# Editing a nanobody against an Immunity 22 family protein

A loop aspartate, held between an arginine and a lysine of the starting nanobody, stood out in this acid-rich site on an Immunity 22 family protein from Bacillaceae. All structures and effects of edits described here were computed, not measured.

Target sequence: MQSNSAVSIWFGVSKSLHNLEEYVEVTYTEDGDSIDSRFGTSFGFGYYDEDKIEIHFFEEPLSDLDEILKDFSYSGSFIPSLKTVIQGDHLAHKINSVILLYDLEDDILSSEEGSGNIEMKYIATVPYMED

Starting nanobody: QVQLQESGGGLVQPGGSLRLSCAASGRTLILNRIGWFRQAPGKGREFVASIKSLSGKTDYTDSVKGRFTISRDNAKNTMYLQMNNLKPEDTATYYCARLPPPKDKGTVDDKGHWGQGTQVTVSS

Backbone model:
Amino acid sequence: MQSNSAVSIWFGVSKSLHNLEEYVEVTYTEDGDSIDSRFGTSFGFGYYDEDKIEIHFFEEPLSDLDEILKDFSYSGSFIPSLKTVIQGDHLAHKINSVILLYDLEDDILSSEEGSGNIEMKYIATVPYMED
Amino acid sequence: QVQLQESGGGLVQPGGSLRLSCAASGRTLILNRIGWFRQAPGKGREFVASIKSLSGKTDYTDSVKGRFTISRDNAKNTMYLQMNNLKPEDTATYYCARLPPPKDKGTVDDKGHWGQGTQVTVSS
């Protein structure tokens, strides 16, 4: 049975790259058990495979979807679908933080999360194709 | 577009050491897994080492375990491969590359965004 490849997409605003890195960081106990990131806890899926995440922080906030996503893996294959979901080429507000999580199987239970140093919004899960 | 540029290769005697560098030019790298690959003349490209950008966990091909160490300096946006106790069979062109999800560790950027590489020659 073959499952479709999909990427889950978050946009937001962070005060720094360091804050974004801390937000997504997965840590481990001395026994090797994972400790869920604030990101996974905030959106309800908990653990994620760190081999399947891509993140980026922009020094200058932007809103153009092509510019935001052009360097992410397989972006040429999923940007058109995202534009359909958003119904446009631009976000309503400028963002500086991107989180992409490839092939997440769990449900995403929240649409927005934030406090202080970071605010993130779940945008969509869309199909992608490997080049 | 981010360019990755390898440096630090050269000619060394067996048992010698080299440190390779992989520097990004332009934008901050998209945080993911990055690694080193090598290709000897007439052979295919093979995986050498990788490091996960967030956790810092490393992986190595068996033939280099205990001799090579991959590391990253986030402040310099640079990855390193420390190669000790070099052997003639380590002779190759060494490349760095981003390892996109969800690909096998032997996969490199399809768009030809890997550089010219840096030559390592181990010979007496």
């Amino acid at each position: 049975m073959q499952s479709n490849s999909a990427v889950s997409i978050w946009f937001g605003v962070s005060k720094s790259l360091h804050n974004l890195e801390e937000y997504v960081e997965v840590t481990y106990t001395e026994d090797g058990d994972s400790i869920d990131s604030r990101f996974g806890t905030s959106f309800g899926f908990g653990y994620y495979d760190e081999d399947k995440i891509e993140i980026h922080f922009f020094e200058e906030p932007l809103s153009d979807l092509d510019e935001i996503l052009k360097d992410f893996s397989y972006s040429g294959s999923f940007i058109p679908s995202l534009k359909t979901v958003i119904q446009g080429d631009h976000l309503a507000h400028k963002i500086n933080s991107v989180i992409l999580l490839y092939d997440l199987e769990d449900d995403i239970l929240s649409s927005e999360e934030g406090s202080g140093n970071i605010e993130m919004k779940y945008i969509a899960t869309v199909p992608y194709m490997e080049d | 577009q981010v360019q990755l540029q390898e440096s630090g290769g050269g000619l060394v005697q067996p048992g010698g050491s080299l440190r390779l560098s992989c520097a990004a030019s332009g934008r901050t790298l998209i945080l993911n897994r990055i690694g080193w690959f090598r290709q000897a003349p007439g052979k295919g490209r093979e995986f050498v080492a990788s490091i996960k950008s967030l956790s810092g966990k490393t992986d190595y091909t068996d033939s280099v375990k205990g001799r090579f160490t991959i590391s990253r300096d986030n402040a310099k946006n640079t990855m390193y491969l420390q190669m000790n106790n070099l052997k003639p069979e380590d002779t190759a062109t060494y490349y760095c590359a981003r390892l996109p999800p969800p690909k096998d560790k032997g996969t490199v950027d399809d768009k030809g965004h890997w550089g010219q590489g840096t030559q390592v020659t181990v010979s007496s």

Numbering is sequential along each chain and follows no antibody scheme. Each design was made from the template, the best design so far, and compared with it.

## Around the target's Asp51 and along CDR3

The first edit, S53W, enlarged a CDR2 serine that had no steady target contact. Predicted binding stayed about the same. The tryptophan only grazed target Glu21, probably burying too little surface to matter.

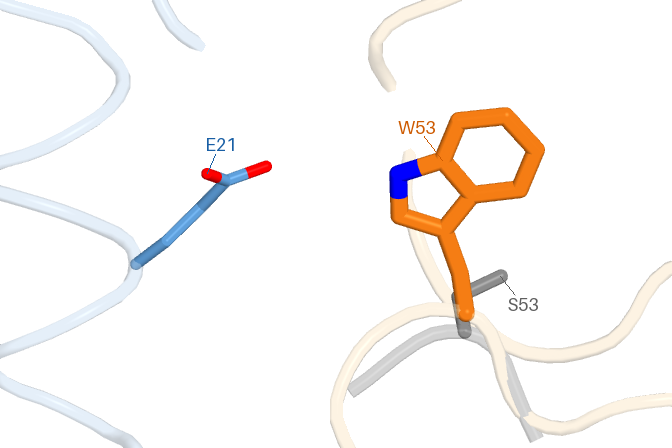
S53W beside target Glu21, with the old side chain gray, the new one orange and target residues blue. The close-ups each come from a single predicted structure, whose polar contacts are dashed; the text follows the consensus of the predictions, so the two can differ.

D110E lengthened a CDR3 aspartate that also lacked a stable partner. The design was predicted to bind much like the template. Glutamate kept the charge, and its extra reach found no lasting contact.

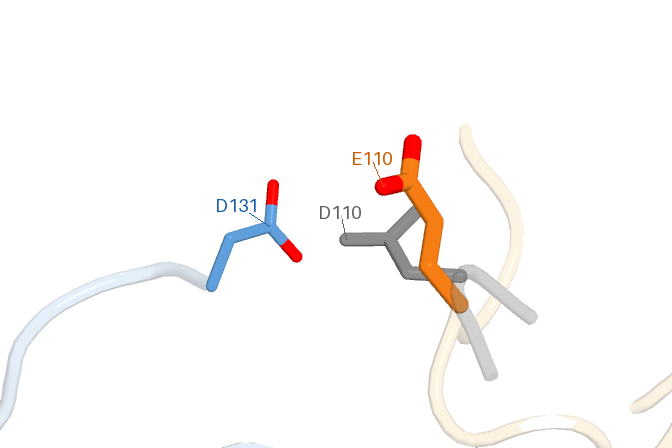
D110E with target Asp131.

In CDR1, R33T replaced the arginine that lay against target Asp51 and formed a salt bridge with it. This was predicted to impair binding. The nanobody could no longer be placed reliably, though a short, neutral threonine would be unlikely to preserve that pairing.

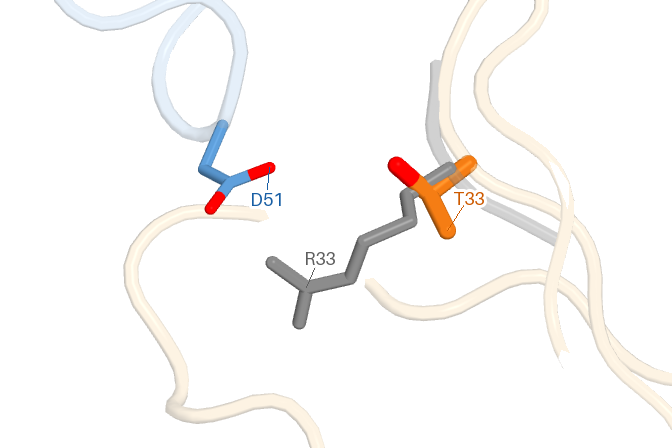
R33T with target Asp51.

D110H put a histidine ring in place of the binder's unengaged Asp110. Predicted binding hardly moved. Like glutamate, histidine found no steady partner, suggesting that the position contributed little in this template.

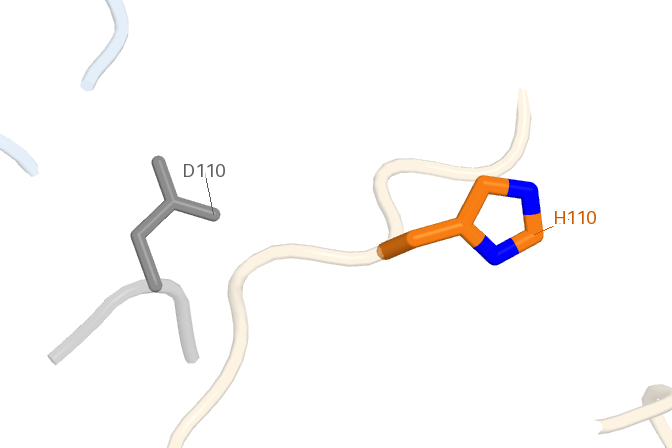
D110H, with the old binder laid onto the new pose.

R33H again exchanged the arginine paired with target Asp51. The design was predicted to bind worse. Histidine still rested against the aspartate but, being shorter and mostly neutral, made no salt bridge. Together with the threonine result, this pointed to a need for reach and positive charge.

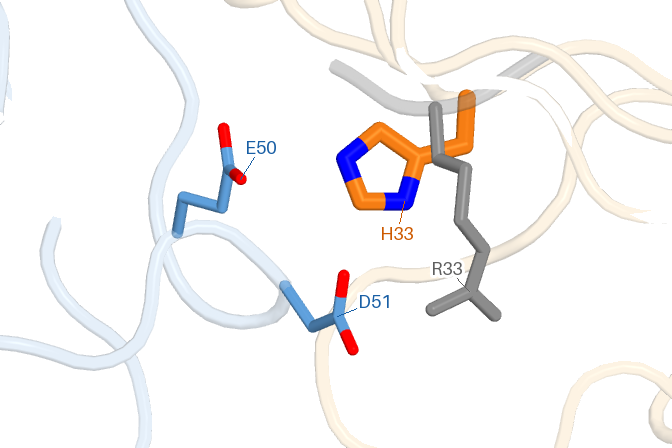
R33H with target Glu50 and Asp51.

## The target's strands and flanking loops

R98K changed a CDR3 arginine that hydrogen-bonded to the backbone of target Asp71. Binding was predicted to be about unchanged. Lysine formed a salt bridge with target Glu54 instead, perhaps an even trade.

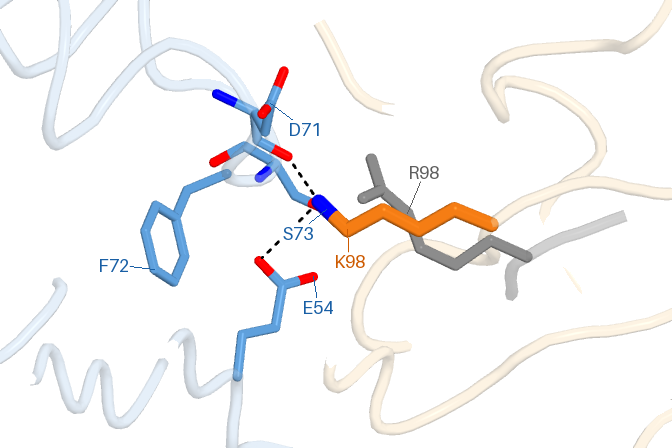
R98K with target Glu54, Asp71, Phe72 and Ser73.

K57R made the reverse swap in CDR2, where the lysine brushed target Tyr28 and Glu50. The prediction was again level with the template. Arginine settled against Tyr28, a contact apparently too peripheral to count for much.

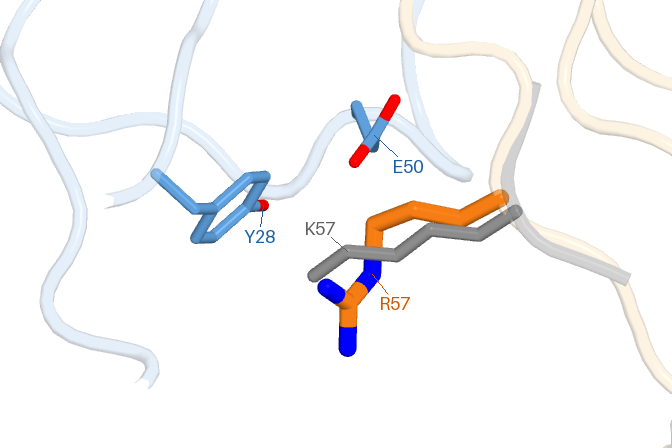
K57R with target Tyr28 and Glu50.

P101K replaced a CDR3 proline nestled among target Lys52, Glu54 and Tyr102, its backbone hydrogen-bonded to target Tyr74. The design was predicted to bind far worse, and no trustworthy arrangement of the complex emerged. Proline is compact and restrains the backbone, so a long, flexible lysine may have spoiled both the fit and the loop's shape.

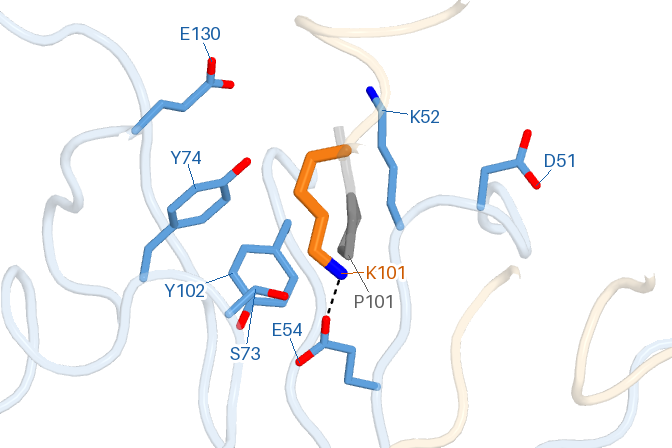
P101K with target residues including Lys52, Glu54, Tyr74 and Tyr102.

I30N introduced a polar side chain where a CDR1 isoleucine leaned on target Ile55. This made little difference to predicted binding. Asparagine touched target Leu17 and Ile55, paired backbone to backbone with Ile55, and hydrogen-bonded to target His56. Such bonds may only have repaid the cost of taking polar groups out of water. The starting nanobody remained the template.

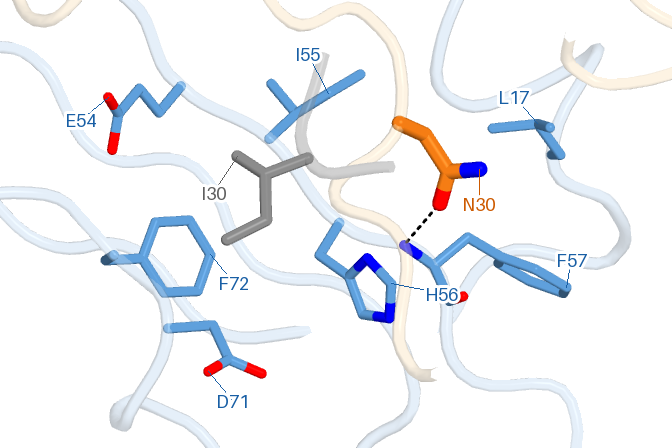
I30N with target residues including Leu17, Ile55 and His56.

## The Glu50–Asp51 loop and the strand at His56

The next design combined S53W with P102G. Binder Ser53 had no steady contact, while Pro102 in CDR3 rested on target Tyr128. Together the edits were predicted to improve binding, and both entered the template.

Trp53 hydrogen-bonded to target Glu21, and Gly102 made a backbone-to-backbone hydrogen bond with target Asp51. Binder Pro101 also gained contact with target Ser73, and binder Lys111 bonded to target Ser75. Since S53W alone had been neutral, the gain probably came from the glycine or from the combination. Glycine allows backbone angles that proline forbids, which may have let CDR3 settle closer.

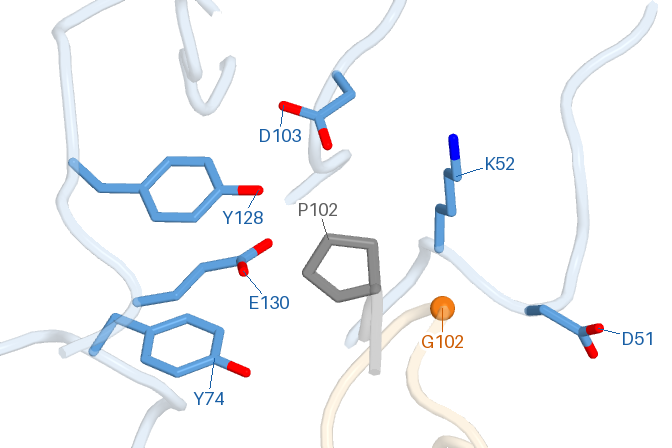
P102G with target residues including Asp51 and Tyr128.

S55N altered a CDR2 serine that hydrogen-bonded to target Glu50. The design was predicted to bind about as well as the template and was not kept. Asparagine bonded to the same glutamate, so either small polar side chain seemed adequate.

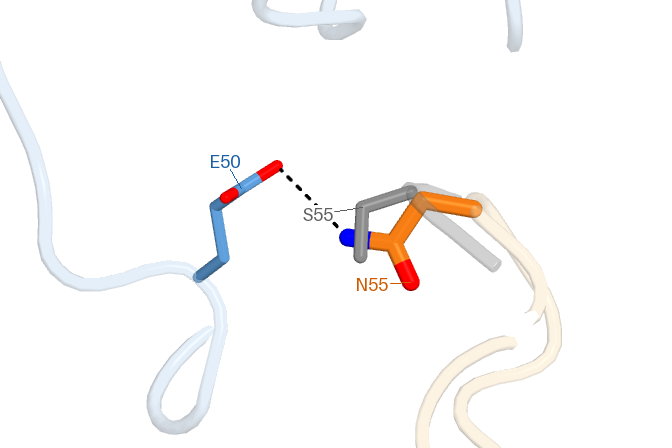
S55N with target Glu50.

L29S shortened a CDR1 leucine that only skimmed target Ile55 and His56. Predicted to bind better, this design became the template. Serine sat against target Leu17 and His56 and hydrogen-bonded to His56 and the backbone of target Phe57. The backbone pairing with target Ile55 also passed from binder Leu31 to Ile30. A small hydroxyl-bearing residue apparently let CDR1 realign along the strand.

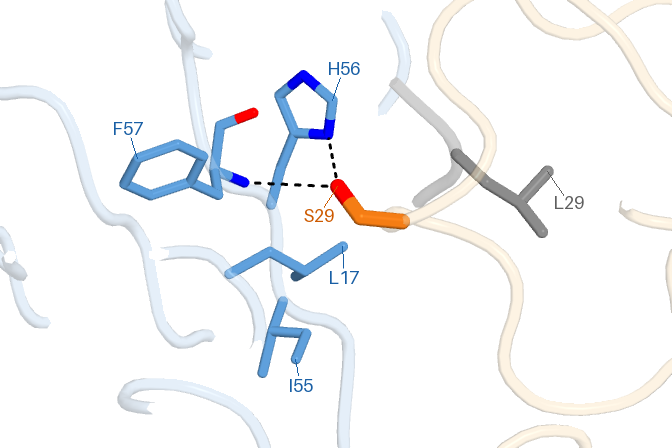
L29S with target Leu17, Ile55, His56 and Phe57.

K52V removed the CDR2 lysine that formed a salt bridge with target Asp51. The edit was predicted to improve binding and was carried forward. Valine made only glancing contact with target Glu50 and Asp51, which did not explain the gain. Elsewhere, binder Ser55 closed in on target Glu50, while binder Lys103 gained a salt bridge with target Asp103 and a hydrogen bond to target Tyr128. The benefit may therefore have been indirect, arising from how the loops sat.

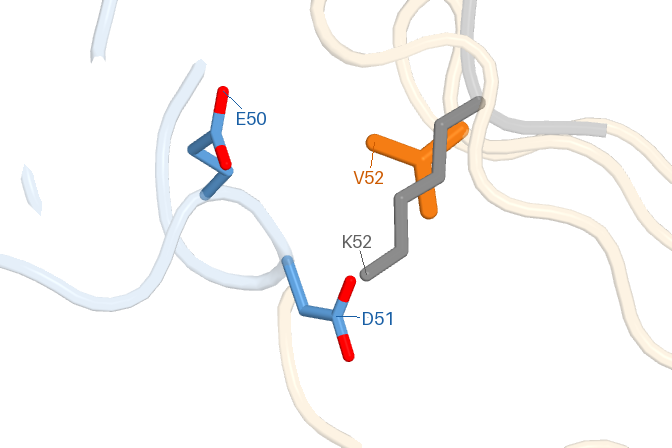
K52V with target Glu50 and Asp51.

## The target loop around Asp71

I30W and R98K were made together. By now binder Ile30 lay against target His56, Asp71 and Phe72, and binder Arg98 engaged both target Glu54 and the Asp71 backbone. The pair was predicted to impair binding severely.

Tryptophan kept the isoleucine's neighbors and paired with the backbone of target Ile55. Lysine kept the Glu54 salt bridge but hydrogen-bonded to target Ser73 in place of Asp71. Binder Gln1 lost its bond to target Asp71, and binder Arg27 its salt bridge with target Glu67. The bulky ring may have displaced nearby residues, but neither edit could be blamed alone, because R98K had been neutral only in an earlier template.

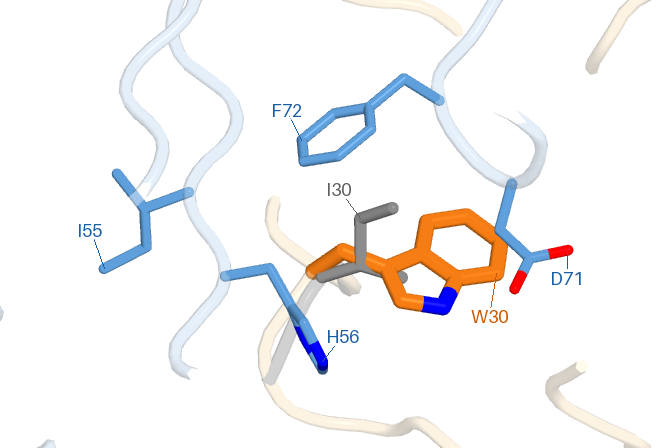
I30W with target Ile55, His56, Asp71 and Phe72.

D109N neutralized a CDR3 aspartate that touched and hydrogen-bonded to target Ser73 while lying near the like charge of target Glu54. The resulting nanobody was predicted to bind worse. Asparagine left Ser73 and scarcely reached target Tyr74 and Asp131, and the salt bridge from binder Lys103 to target Asp103 disappeared. The aspartate's hold on the serine evidently outweighed any repulsion.

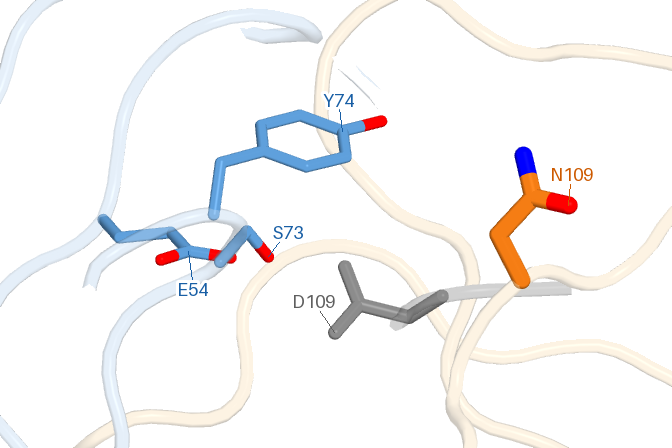
D109N with target Glu54, Ser73 and Tyr74.

R27L replaced a CDR1 arginine that lay along target His56, Phe58 and Asp71, close to the like charge of target Lys70. It also formed salt bridges with target Glu67 and Asp71 and bonded to the Glu67 backbone. The edit was predicted to impair binding. Leucine retained only the packing against His56 and Asp71, suggesting that it could mimic arginine's nonpolar stem but not its charged tip.

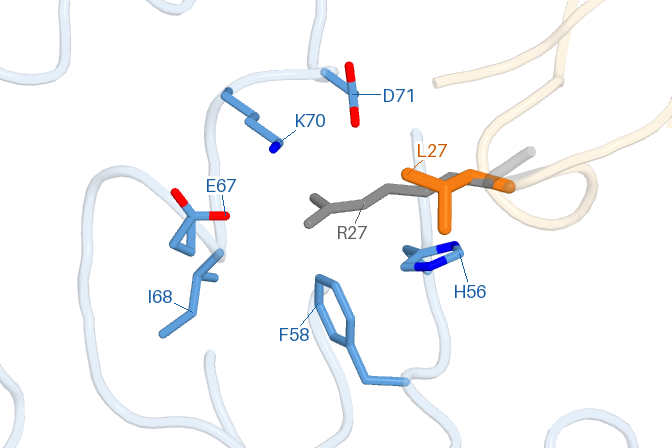
R27L with target residues including His56, Phe58, Glu67 and Asp71.

## The whole interface

The best design carried L29S, K52V, S53W and P102G. It was predicted to bind far better than the starting nanobody, with a confidently modelled interface.

Final sequence: QVQLQESGGGLVQPGGSLRLSCAASGRTSILNRIGWFRQAPGKGREFVASIVWLSGKTDYTDSVKGRFTISRDNAKNTMYLQMNNLKPEDTATYYCARLPPGKDKGTVDDKGHWGQGTQVTVSS

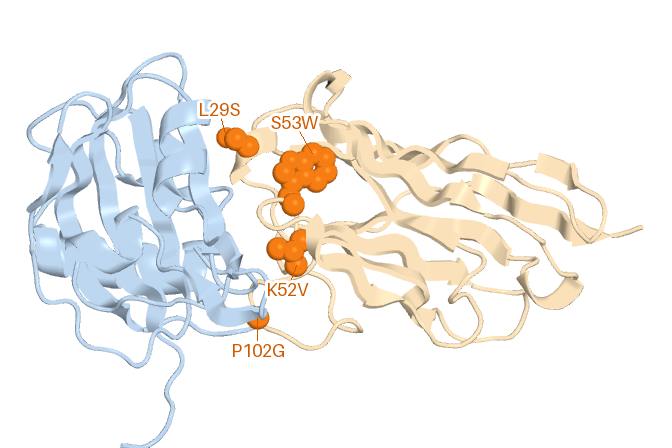
The final complex, with the target pale blue, the binder pale orange and side chains that differ from the start as orange spheres.

The predictions favored long, positive side chains facing the target's acids: binder Arg27 at Glu67 and Asp71, and binder Arg33 at Asp51, although Arg33 kept only a packing contact in the final model. Binder Arg98 and Lys103 supplied further salt bridges. Charge alone was a poor guide, since valine was preferred over lysine at binder position 52, and aspartate over asparagine at 109.

In CDR3, the predictions favored a compact proline at 101 followed by a flexible glycine at 102, the latter tested only alongside Trp53. In CDR1, they favored a small hydrogen-bonding residue at 29 beside the target's strand. Binder positions 55, 57 and 110 tolerated the edits tried without benefit.

The changes to avoid, by these predictions, were removing arginine from binder position 27 or 33, putting lysine at 101, neutralizing Asp109, and combining a bulky tryptophan at 30 with lysine at 98.